Editing a Minibinder Against Ribosomal Protein uS5

The target is small ribosomal subunit protein uS5 from the Patescibacteria group.

Target sequence: MEEIKKQFKGRKGDRRDRSDRSAEEKEFDNVILDLARVTRVTKGGKRMRFRAAVIVGDRKGRVGFGIAKGADVAMAVSKATRLGKKDLFKVILEKTTIPHWVKAKEKAARVLLKPAPSGSGIIAGGAMRVVLELAGVPDIVGKMLGANNKVNNARATIKALKSLKPRAMNKK

Starting binder sequence: EDFDLDEFSEYQIKFFVKNLQKFMDKAKRRIRRRRKGNGGDSGDDDFDDLEFYKEIKKTFKKFEKKYEELKRQ

Computed backbone of the complex, before any changes:
């Protein structure tokens, strides 16, 4: 009974948990890309649900995408953010740009990413730009070749970034 | 009662306040356009748009209130 008092004299557990959580949150910037209503038909009738698409990134080479539905906006966004953090990956870069150009598609959205010279910045629009900014790619060119659906273009951009190969591994 | 604000960190609360404003404004503008352009008599669509706006507003106000409380502490 009395030994429990000695085990809890320090503040280490609370401090460590808050420090880790605070540092993680400061490391990531999140953006709500899209918020939409979704109607769900149930036995009890029509229910309004919400869909959120969130992009998570540290602006230092890691980015992820999450999409989720929830009974309210806060739950949809929170769930999407959690999925985005699970989807985090490190973008392969050579110096300040991607090692080679890539294409990807998601439904009718089609994207093309190309390397760019140092100092070019991010030359891309719409949902592509948001993904690339949160990924922290210094120099890149992106083009949307298909439809402009924000969610599909973001997914296509993520697919393209995930398919990058280091030049040393894929010379031929 | 649907979600517990105490489960959200100060960063998450600030994130919602910062990001929901634009979606709330967009939803409000959509209601105005629908009433003006369509004669204001698209029953189910008008109801769904209004409910969407109300839900975003409710969520925004909950987080805004909590954020102001945290700033006072």
């Amino acid at each position: 009974m009395e030994e429990i008092k000695k085990q809890f004299k320090g503040r280490k557990g609370d401090r460590r948990d808050r420090s880790d959580r605070s540092a993680e949150e400061k490391e990531f910037d999140n953006v709500i890309l899209d918020l939409a209503r979704v109607t769900r038909v149930t036995k009890g009738g029509k229910r309004m649900r919400f869909r959120a698409a969130v992009i998570v990134g540290d602006r230092k080479g890691r980015v992820g995408f999450g999409i989720a539905k929830g009974a309210d906006v806060a739950m949809a966004v929170s769930k999407a953010t959690r999925l985005g953090k699970k989807d985090l990956f490190k973008v392969i870069l050579e110096k300040t740009t991607i090692p080679h150009w890539v294409k990807a598609k998601e439904k009718a959205a089609r994207v093309l990413l190309k390397p760019a010279p140092s100092g070019s910045g991010i030359i891309a629009g719409g949902a592509m730009r948001v993904v690339l900014e949160l990924a922290g790619v210094p120099d890149i060119v992106g083009k949307m070749l298909g439809a402009n659906n924000k969610v599909n273009n973001a997914r296509a951009t993520i697919k393209a970034l995930k398919s990058l190969k280091p030049r040393a591994m894929n010379k031929k | 009662e649907d979600f517990d604000l105490d489960e959200f960190s100060e960063y998450q609360i600030k994130f919602f306040v910062k990001n929901l404003q634009k979606f709330m404004d967009k939803a409000k503008r959509r209601i105005r356009r629908r009433r003006k352009g369509n004669g204001g008599d698209s029953g189910d669509d008008d109801f769904d748009d209004l409910e969407f706006y109300k839900e975003i507003k409710k969520t925004f106000k909950k987080f805004e209130k909590k954020y102001e409380e945290l700033k006072r502490q």

All structures and binding effects described here are computed predictions, not experimental measurements.

1. The first trial changes the binder's Phe23 to Thr and Asp49 to Pro. Phe23, in helix 1, lies against the target's strand residues Ile32, Asp34 and Leu35, while Asp49, in helix 2, has no persistent contact. Predicted affinity is severely compromised, and the starting design remains the incumbent, the best design so far. The variant cannot be placed reliably on the target. Threonine offers less nonpolar surface and proline disrupts helices, so either edit could be responsible.

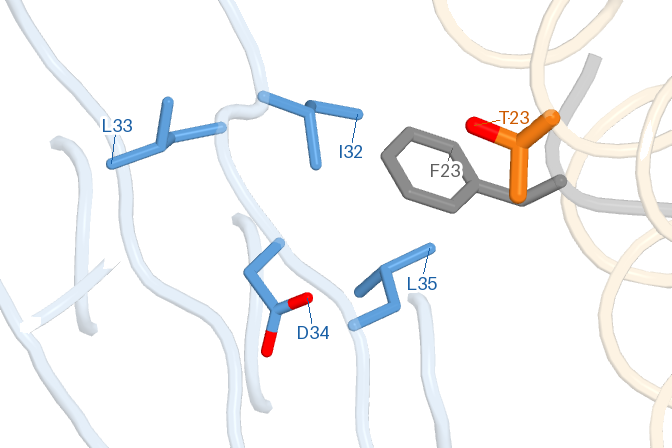
Phe23 to Thr beside target Ile32, Leu33, Asp34 and Leu35, with the old side chain gray, the new one orange and target residues blue. The close-ups each come from a single predicted structure, whose polar contacts are dashed; only those that persist from model to model count as bonds in the text.

2. Binder Asp49, which has no lasting hold on the target, is changed to His. Predicted binding is preserved, and the incumbent stays. Histidine finds no regular partner either, suggesting that this design does not need a negative charge here.

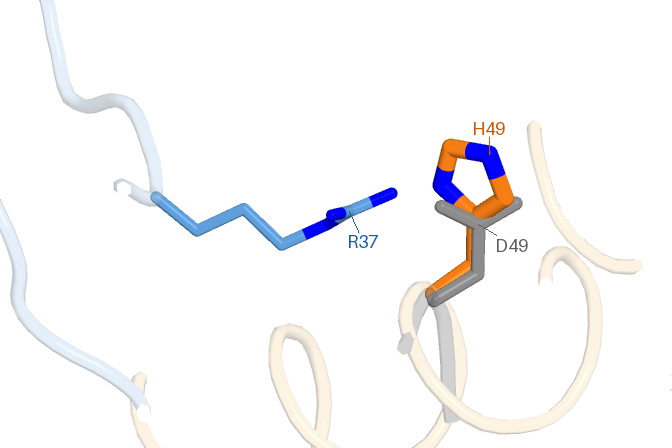
Asp49 to His near target Arg37.

3. Binder Phe63, which rests on target Ala74 from helix 2, is changed to Glu. The variant is expected to fall far short of the incumbent in binding and is discarded. No dependable binding arrangement emerges. A carboxylate is probably a poor cover for alanine's methyl group, and losing the ring may also loosen the binder's own fold.

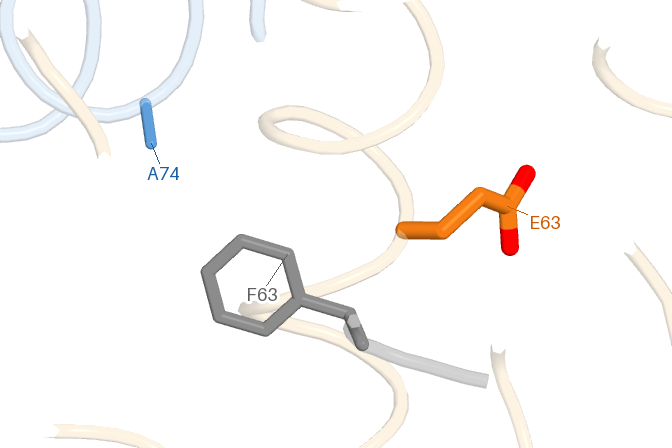
Phe63 to Glu near target Ala74, with the designs superimposed.

4. Binder Phe23 is changed to Trp and Glu51 to Gln. The former covers target Ile32, Asp34 and Leu35, and the latter meets Met48 from helix 2. The computed consequence for complex formation is negligible, so neither edit is kept. Both new residues retain those contacts, and Trp23 adds a hydrogen bond to the backbone of target Ile32. Binder Gln12 also gains one to target Lys85. The strand seems to have room for a larger ring, though the added bonds bring no net benefit.

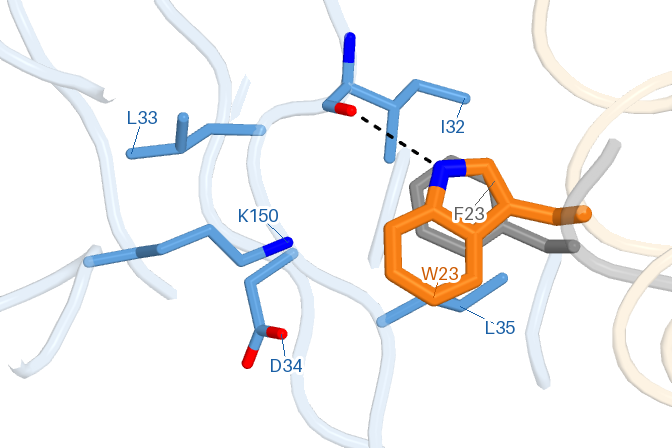
Phe23 to Trp with target Ile32, Leu33, Asp34, Leu35 and Lys150.

5. Binder Arg30 is changed to Met and Glu55 to Leu. Arg30, in helix 1, has no stable target contact, while Glu55, in helix 2, lies against target Phe50 and the like-charged Asp72. The pair likely diminishes binding greatly and is dropped. The model finds no credible placement for the variant. Removing a repulsion might seem helpful, but this site may prefer a polar group, or Arg30 may support the binder's fold.

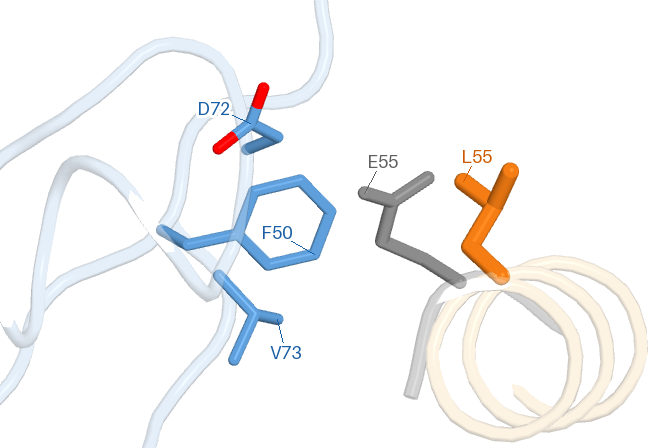
Glu55 to Leu near target Phe50, Asp72 and Val73, with the designs superimposed.

6. In the binder's helix 2, Asp48 is changed to Glu and Phe52 to Leu. Asp48 only grazes target Arg37, whereas Phe52 spans Leu35, Ala36, Arg37 and Phe50. Predicted binding holds, and the incumbent is retained. The longer Glu48 forms a salt bridge with Arg37, while the smaller Leu52 reaches only Ala36 and Phe50. A gain and a loss may cancel, or both may be minor.

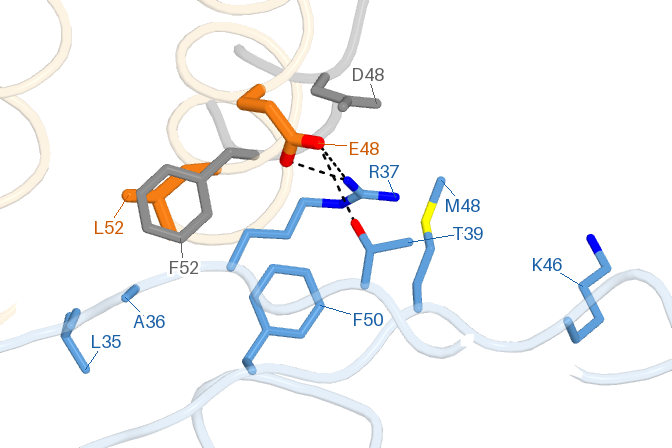
Phe52 to Leu and Asp48 to Glu with target Leu35, Ala36, Arg37, Thr39, Lys46, Met48 and Phe50.

7. Binder Phe16, which reaches from helix 1 to the target's helical residues Ala74 and Val77, is changed to Gly. Predicted affinity is compromised, and the edit is set aside. Gly16 makes no sustained contact, and binder Phe63 also leaves Ala74. Lost nonpolar surface may contribute, but glycine's flexibility could equally be unsettling the helix.

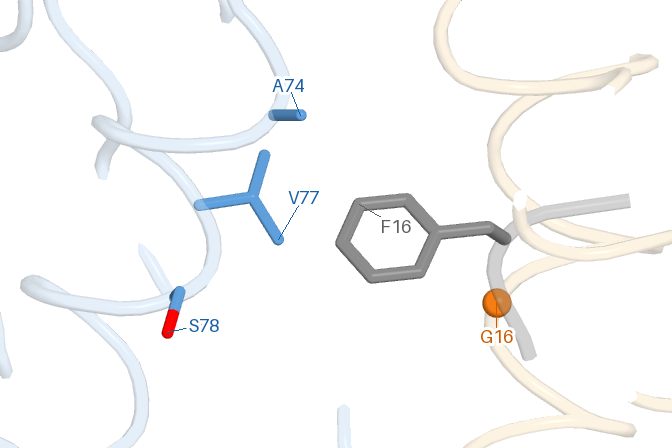
Phe16 to Gly with target Ala74, Val77 and Ser78.

8. Binder Gln12, in helix 1 and only brushing target Glu25, is changed to Gly. Modelled binding is impaired, so the incumbent stands. The binder shifts, leaving Gly12 loosely beside target Asp29, Asn30 and Val31. Binder Phe16 loses Val77, Asn19 loses Ile32 and Phe23 loses Asp34. Since the glutamine touched so little, a less stable helix is a plausible cause.

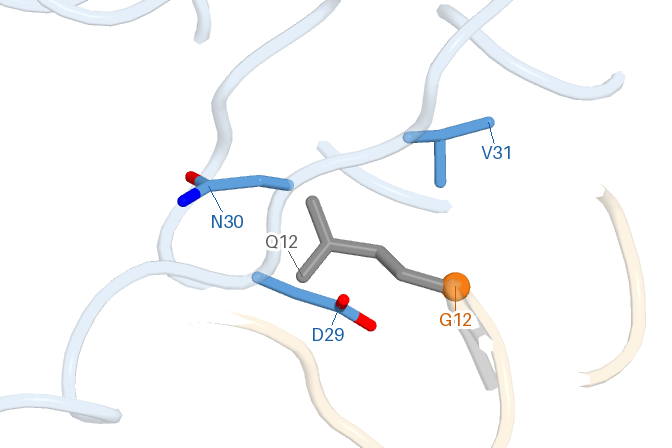
Gln12 to Gly near target Asp29, Asn30 and Val31, with the designs superimposed.

9. Binder Glu7 is changed to Gln and Asn19 to Asp. Glu7, in the N-terminal loop, has no consistent partner, while Asn19, in helix 1, leans on target Ile32. The variant is expected to surpass the incumbent in binding by a wide margin and replaces it, so both edits carry forward. Asp19 keeps the Ile32 contact and adds a hydrogen bond to its backbone, while Gln7 lightly meets target Ser78, Arg82 and Lys85. The binder repositions, with its Tyr11 against target Asp29 and its Gln12 making a backbone hydrogen bond with Asn30. A carboxylate is a good acceptor for a backbone NH and may anchor helix 1 to the strand, but neither edit is tested alone.

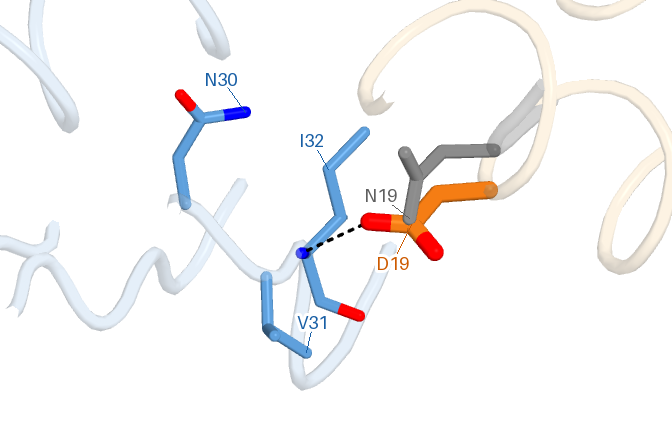
Asn19 to Asp with target Asn30, Val31 and Ile32.

10. Binder Lys62, in helix 2 and just within reach of target Ala74, is changed to Met. The computed complex is about as favorable as before, and the edit is not adopted. Methionine settles more fully against Ala74, but this extra nonpolar contact apparently adds little.

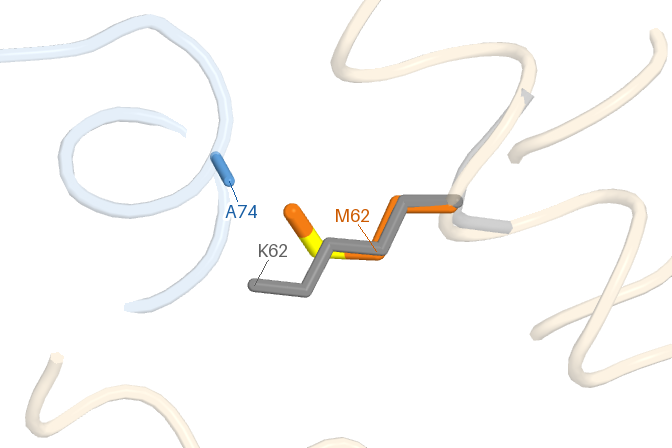
Lys62 to Met near target Ala74, with the designs superimposed.

11. In helix 1, binder Phe16 is changed to Arg and Leu20 to Tyr. Phe16 now touches target Asn30, Ile32, Val77 and Thr81, and Leu20 touches Ile32. The model indicates that the pair likely weakens binding sharply, and it is rejected. Arg16 hydrogen-bonds to Asn30 and Thr81, while Tyr20 spreads over Ile32, Leu35, Val73 and Val77. The binder moves, losing its Gln12 backbone bond and its Phe8 contacts with target Ser78 and Thr81. Charge beside a nonpolar patch, crowding by tyrosine, or both may be to blame.

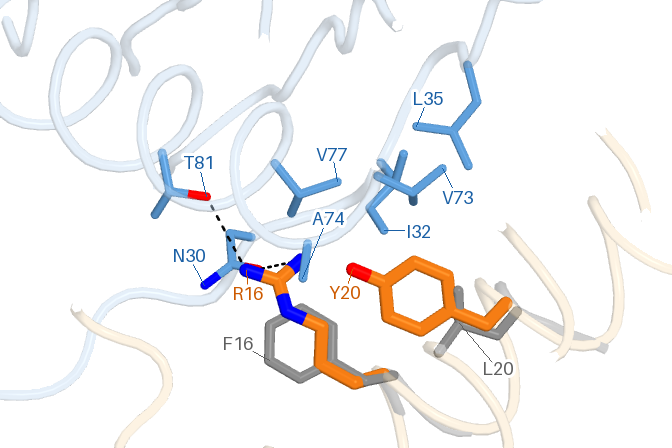
Phe16 to Arg and Leu20 to Tyr near target Asn30, Ile32, Leu35, Val73, Ala74, Val77 and Thr81, with the designs superimposed.

12. Binder Phe16, still against target Asn30, Ile32, Val77 and Thr81, is changed to Ala. Binding is predicted to hold, and the incumbent stays. Ala16 only skims Asn30 and Ile32, and in the shifted complex binder Gln7 hydrogen-bonds to target Ser78 while Glu55 loses its bond to the Val73 backbone. The ring thus appears dispensable here. Alanine favors helices, which could explain the contrast with glycine, although that edit was made in an earlier design.

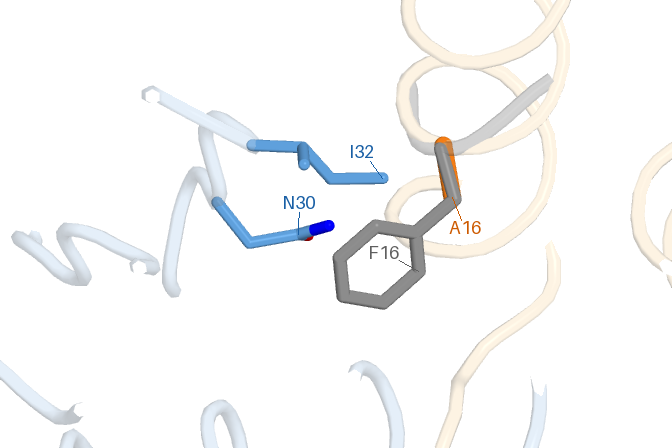
Phe16 to Ala near target Asn30 and Ile32, with the designs superimposed.

13. Binder Asp4, a loop residue in marginal contact with target Ser78, is changed to Asn. Predicted affinity is unaltered, and Asp4 is kept. Asparagine has no enduring target contact, so this position probably contributes little.

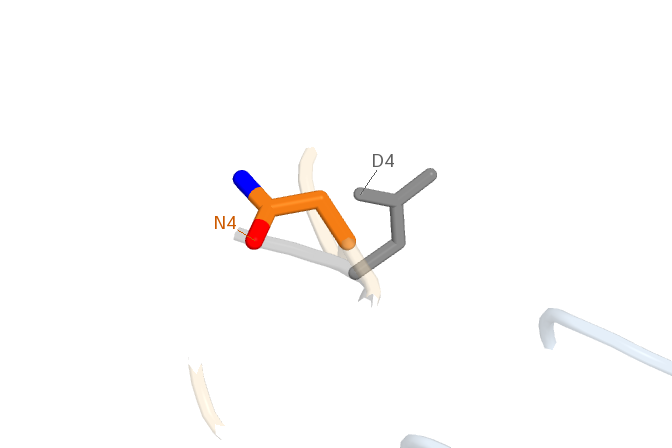
Asp4 to Asn with the designs superimposed and no target residue close enough to draw.

14. Binder Phe23, lying across target Ile32, Asp34 and Leu35, is changed to Tyr. Computed binding is preserved, leaving the incumbent in place. Tyrosine keeps those contacts and hydrogen-bonds to the backbone of Ile32, Leu33 and Asp34. As with tryptophan, the new bonding may merely repay the cost of taking polar groups out of water.

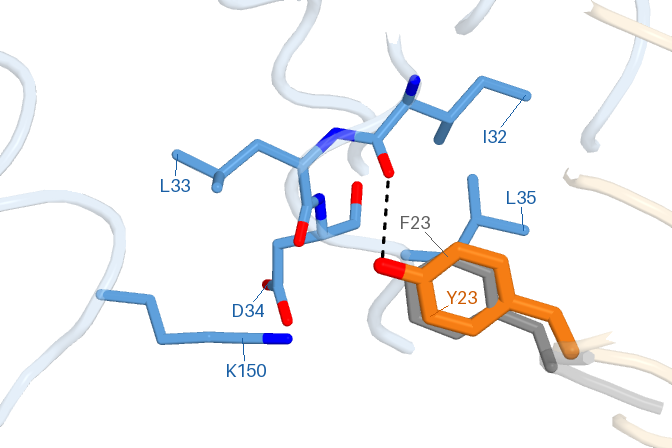
Phe23 to Tyr with target Ile32, Leu33, Asp34, Leu35 and Lys150.

15. Binder Glu55 is changed to Asp. In the incumbent it touches target Phe50, Asp72 and Val73 and hydrogen-bonds to the Val73 backbone. The variant is expected to match the incumbent in binding and is not taken forward. Aspartate reproduces these interactions, including the nearness to Asp72's negative charge. Either length of acidic side chain seems to fit.

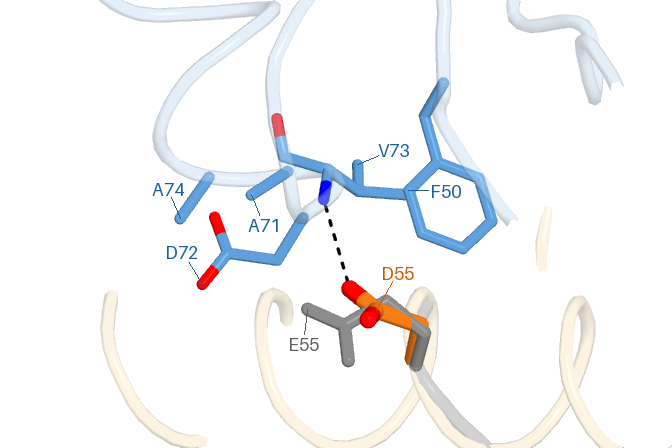
Glu55 to Asp near target Phe50, Ala71, Asp72, Val73 and Ala74, with the designs superimposed.

16. Binder Phe8 and Phe15 are each changed to Met. Phe8, in the loop, rests on target Ser78 and Thr81, while Phe15, in helix 1, now only brushes Asp29 and Asn30. The predicted effect on complex formation is negligible, and the incumbent remains. Met8 keeps just a faint contact with Ser78, and Met15 touches as lightly as its predecessor. Both edits may be harmless, or their effects may offset each other.

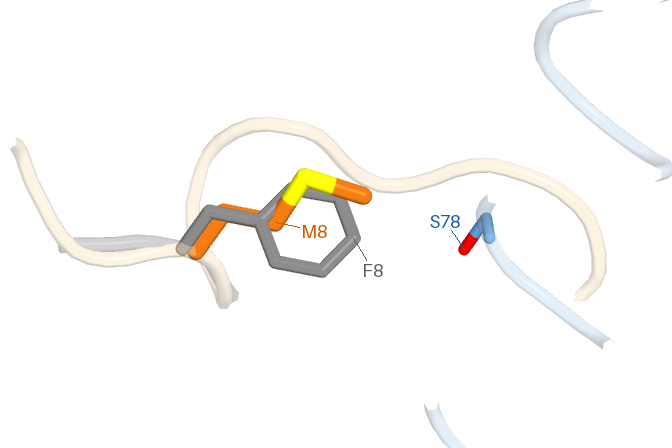
Phe8 to Met near target Ser78, with the designs superimposed.

17. Binder Phe8 is changed to Tyr and Glu55 to Pro. Phe8 covers target Ser78 and Thr81, while Glu55 meets Phe50, Asp72 and Val73. According to the model, the pair likely diminishes binding greatly, and it is discarded. Tyr8 hydrogen-bonds to Ser78 but leaves Thr81, and Pro55 retains only Phe50. As the binder shifts, its Asp48 and Glu51 lose target Met48, and its Asp49 loses a salt bridge with Arg37. These losses suggest that proline distorts helix 2, though a contribution from Tyr8 cannot be excluded.

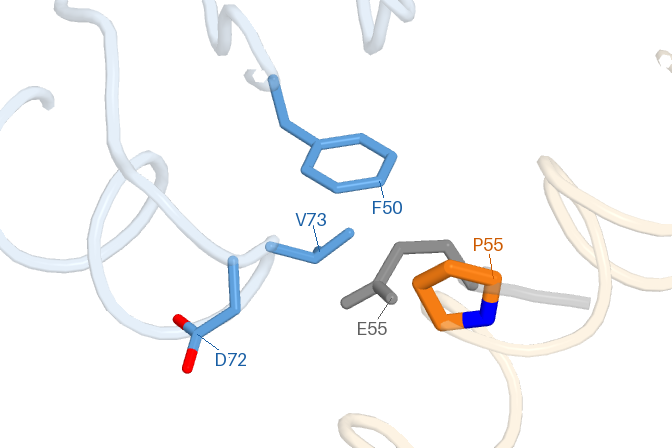
Glu55 to Pro with target Phe50, Asp72 and Val73.

18. Binder Phe15, lightly touching target Asp29 and Asn30, is changed to Met on its own. Predicted binding improves, and the variant becomes the incumbent. Met15 has the same faint contacts, so these do not explain the gain. Binder Ser9, however, now meets target Glu25 and hydrogen-bonds to its backbone, perhaps because the flexible methionine lets this region settle. In hindsight, Met8 may have masked the benefit in trial 16.

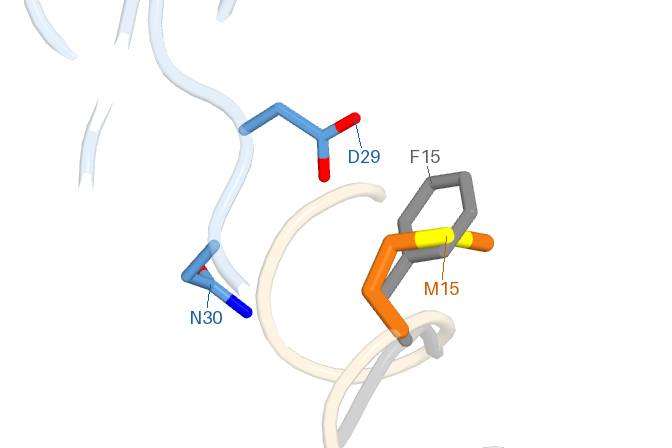
Phe15 to Met with target Asp29 and Asn30.

The best design overall carries Glu7 to Gln, Phe15 to Met and Asn19 to Asp. It is predicted to bind far better than the starting design, with a confidently modelled interface.

Final binder sequence: EDFDLDQFSEYQIKMFVKDLQKFMDKAKRRIRRRRKGNGGDSGDDDFDDLEFYKEIKKTFKKFEKKYEELKRQ

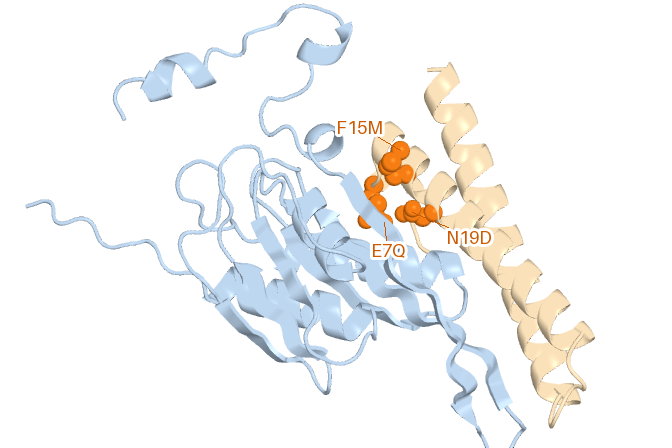
The whole final complex, with the target pale blue, the binder pale orange and the side chains that differ from the start shown as orange spheres.

The predictions favor a binder whose first helix combines polar and nonpolar contacts along the target's strand from Asp29 to Leu35. Binder Tyr11 and Gln12 hydrogen-bond to target Asp29 and Asn30, and Asp19 to the Ile32 backbone. An aromatic ring at binder position 23, whether Phe, Tyr or Trp, covers Ile32, Asp34 and Leu35. Met is preferred to Phe at position 15, and position 16 accepts Phe or Ala. In the binder's loop, Gln7 and Phe8 meet the target helix at Ser78, Thr81 and Arg82, with Gln7 supported only in combination with Asp19.

On the second helix, the favored designs place acidic residues at 48 and 49 near target Lys46 and Arg37, although Asp49 is replaceable in the starting design. They have a hydrophobic residue at 52 against target Ala36 and Phe50, Glu or Asp at 55 by the Val73 backbone, and Phe63 over Ala74. The predictions disfavor glycine at 12 or 16 and glutamate at 63. Helical prolines, Thr23, Met30 with Leu55, and Arg16 with Tyr20 also warrant caution, though each fares poorly only as part of a paired edit. Extra hydrogen bonds or nonpolar contacts alone often leave predicted binding unchanged.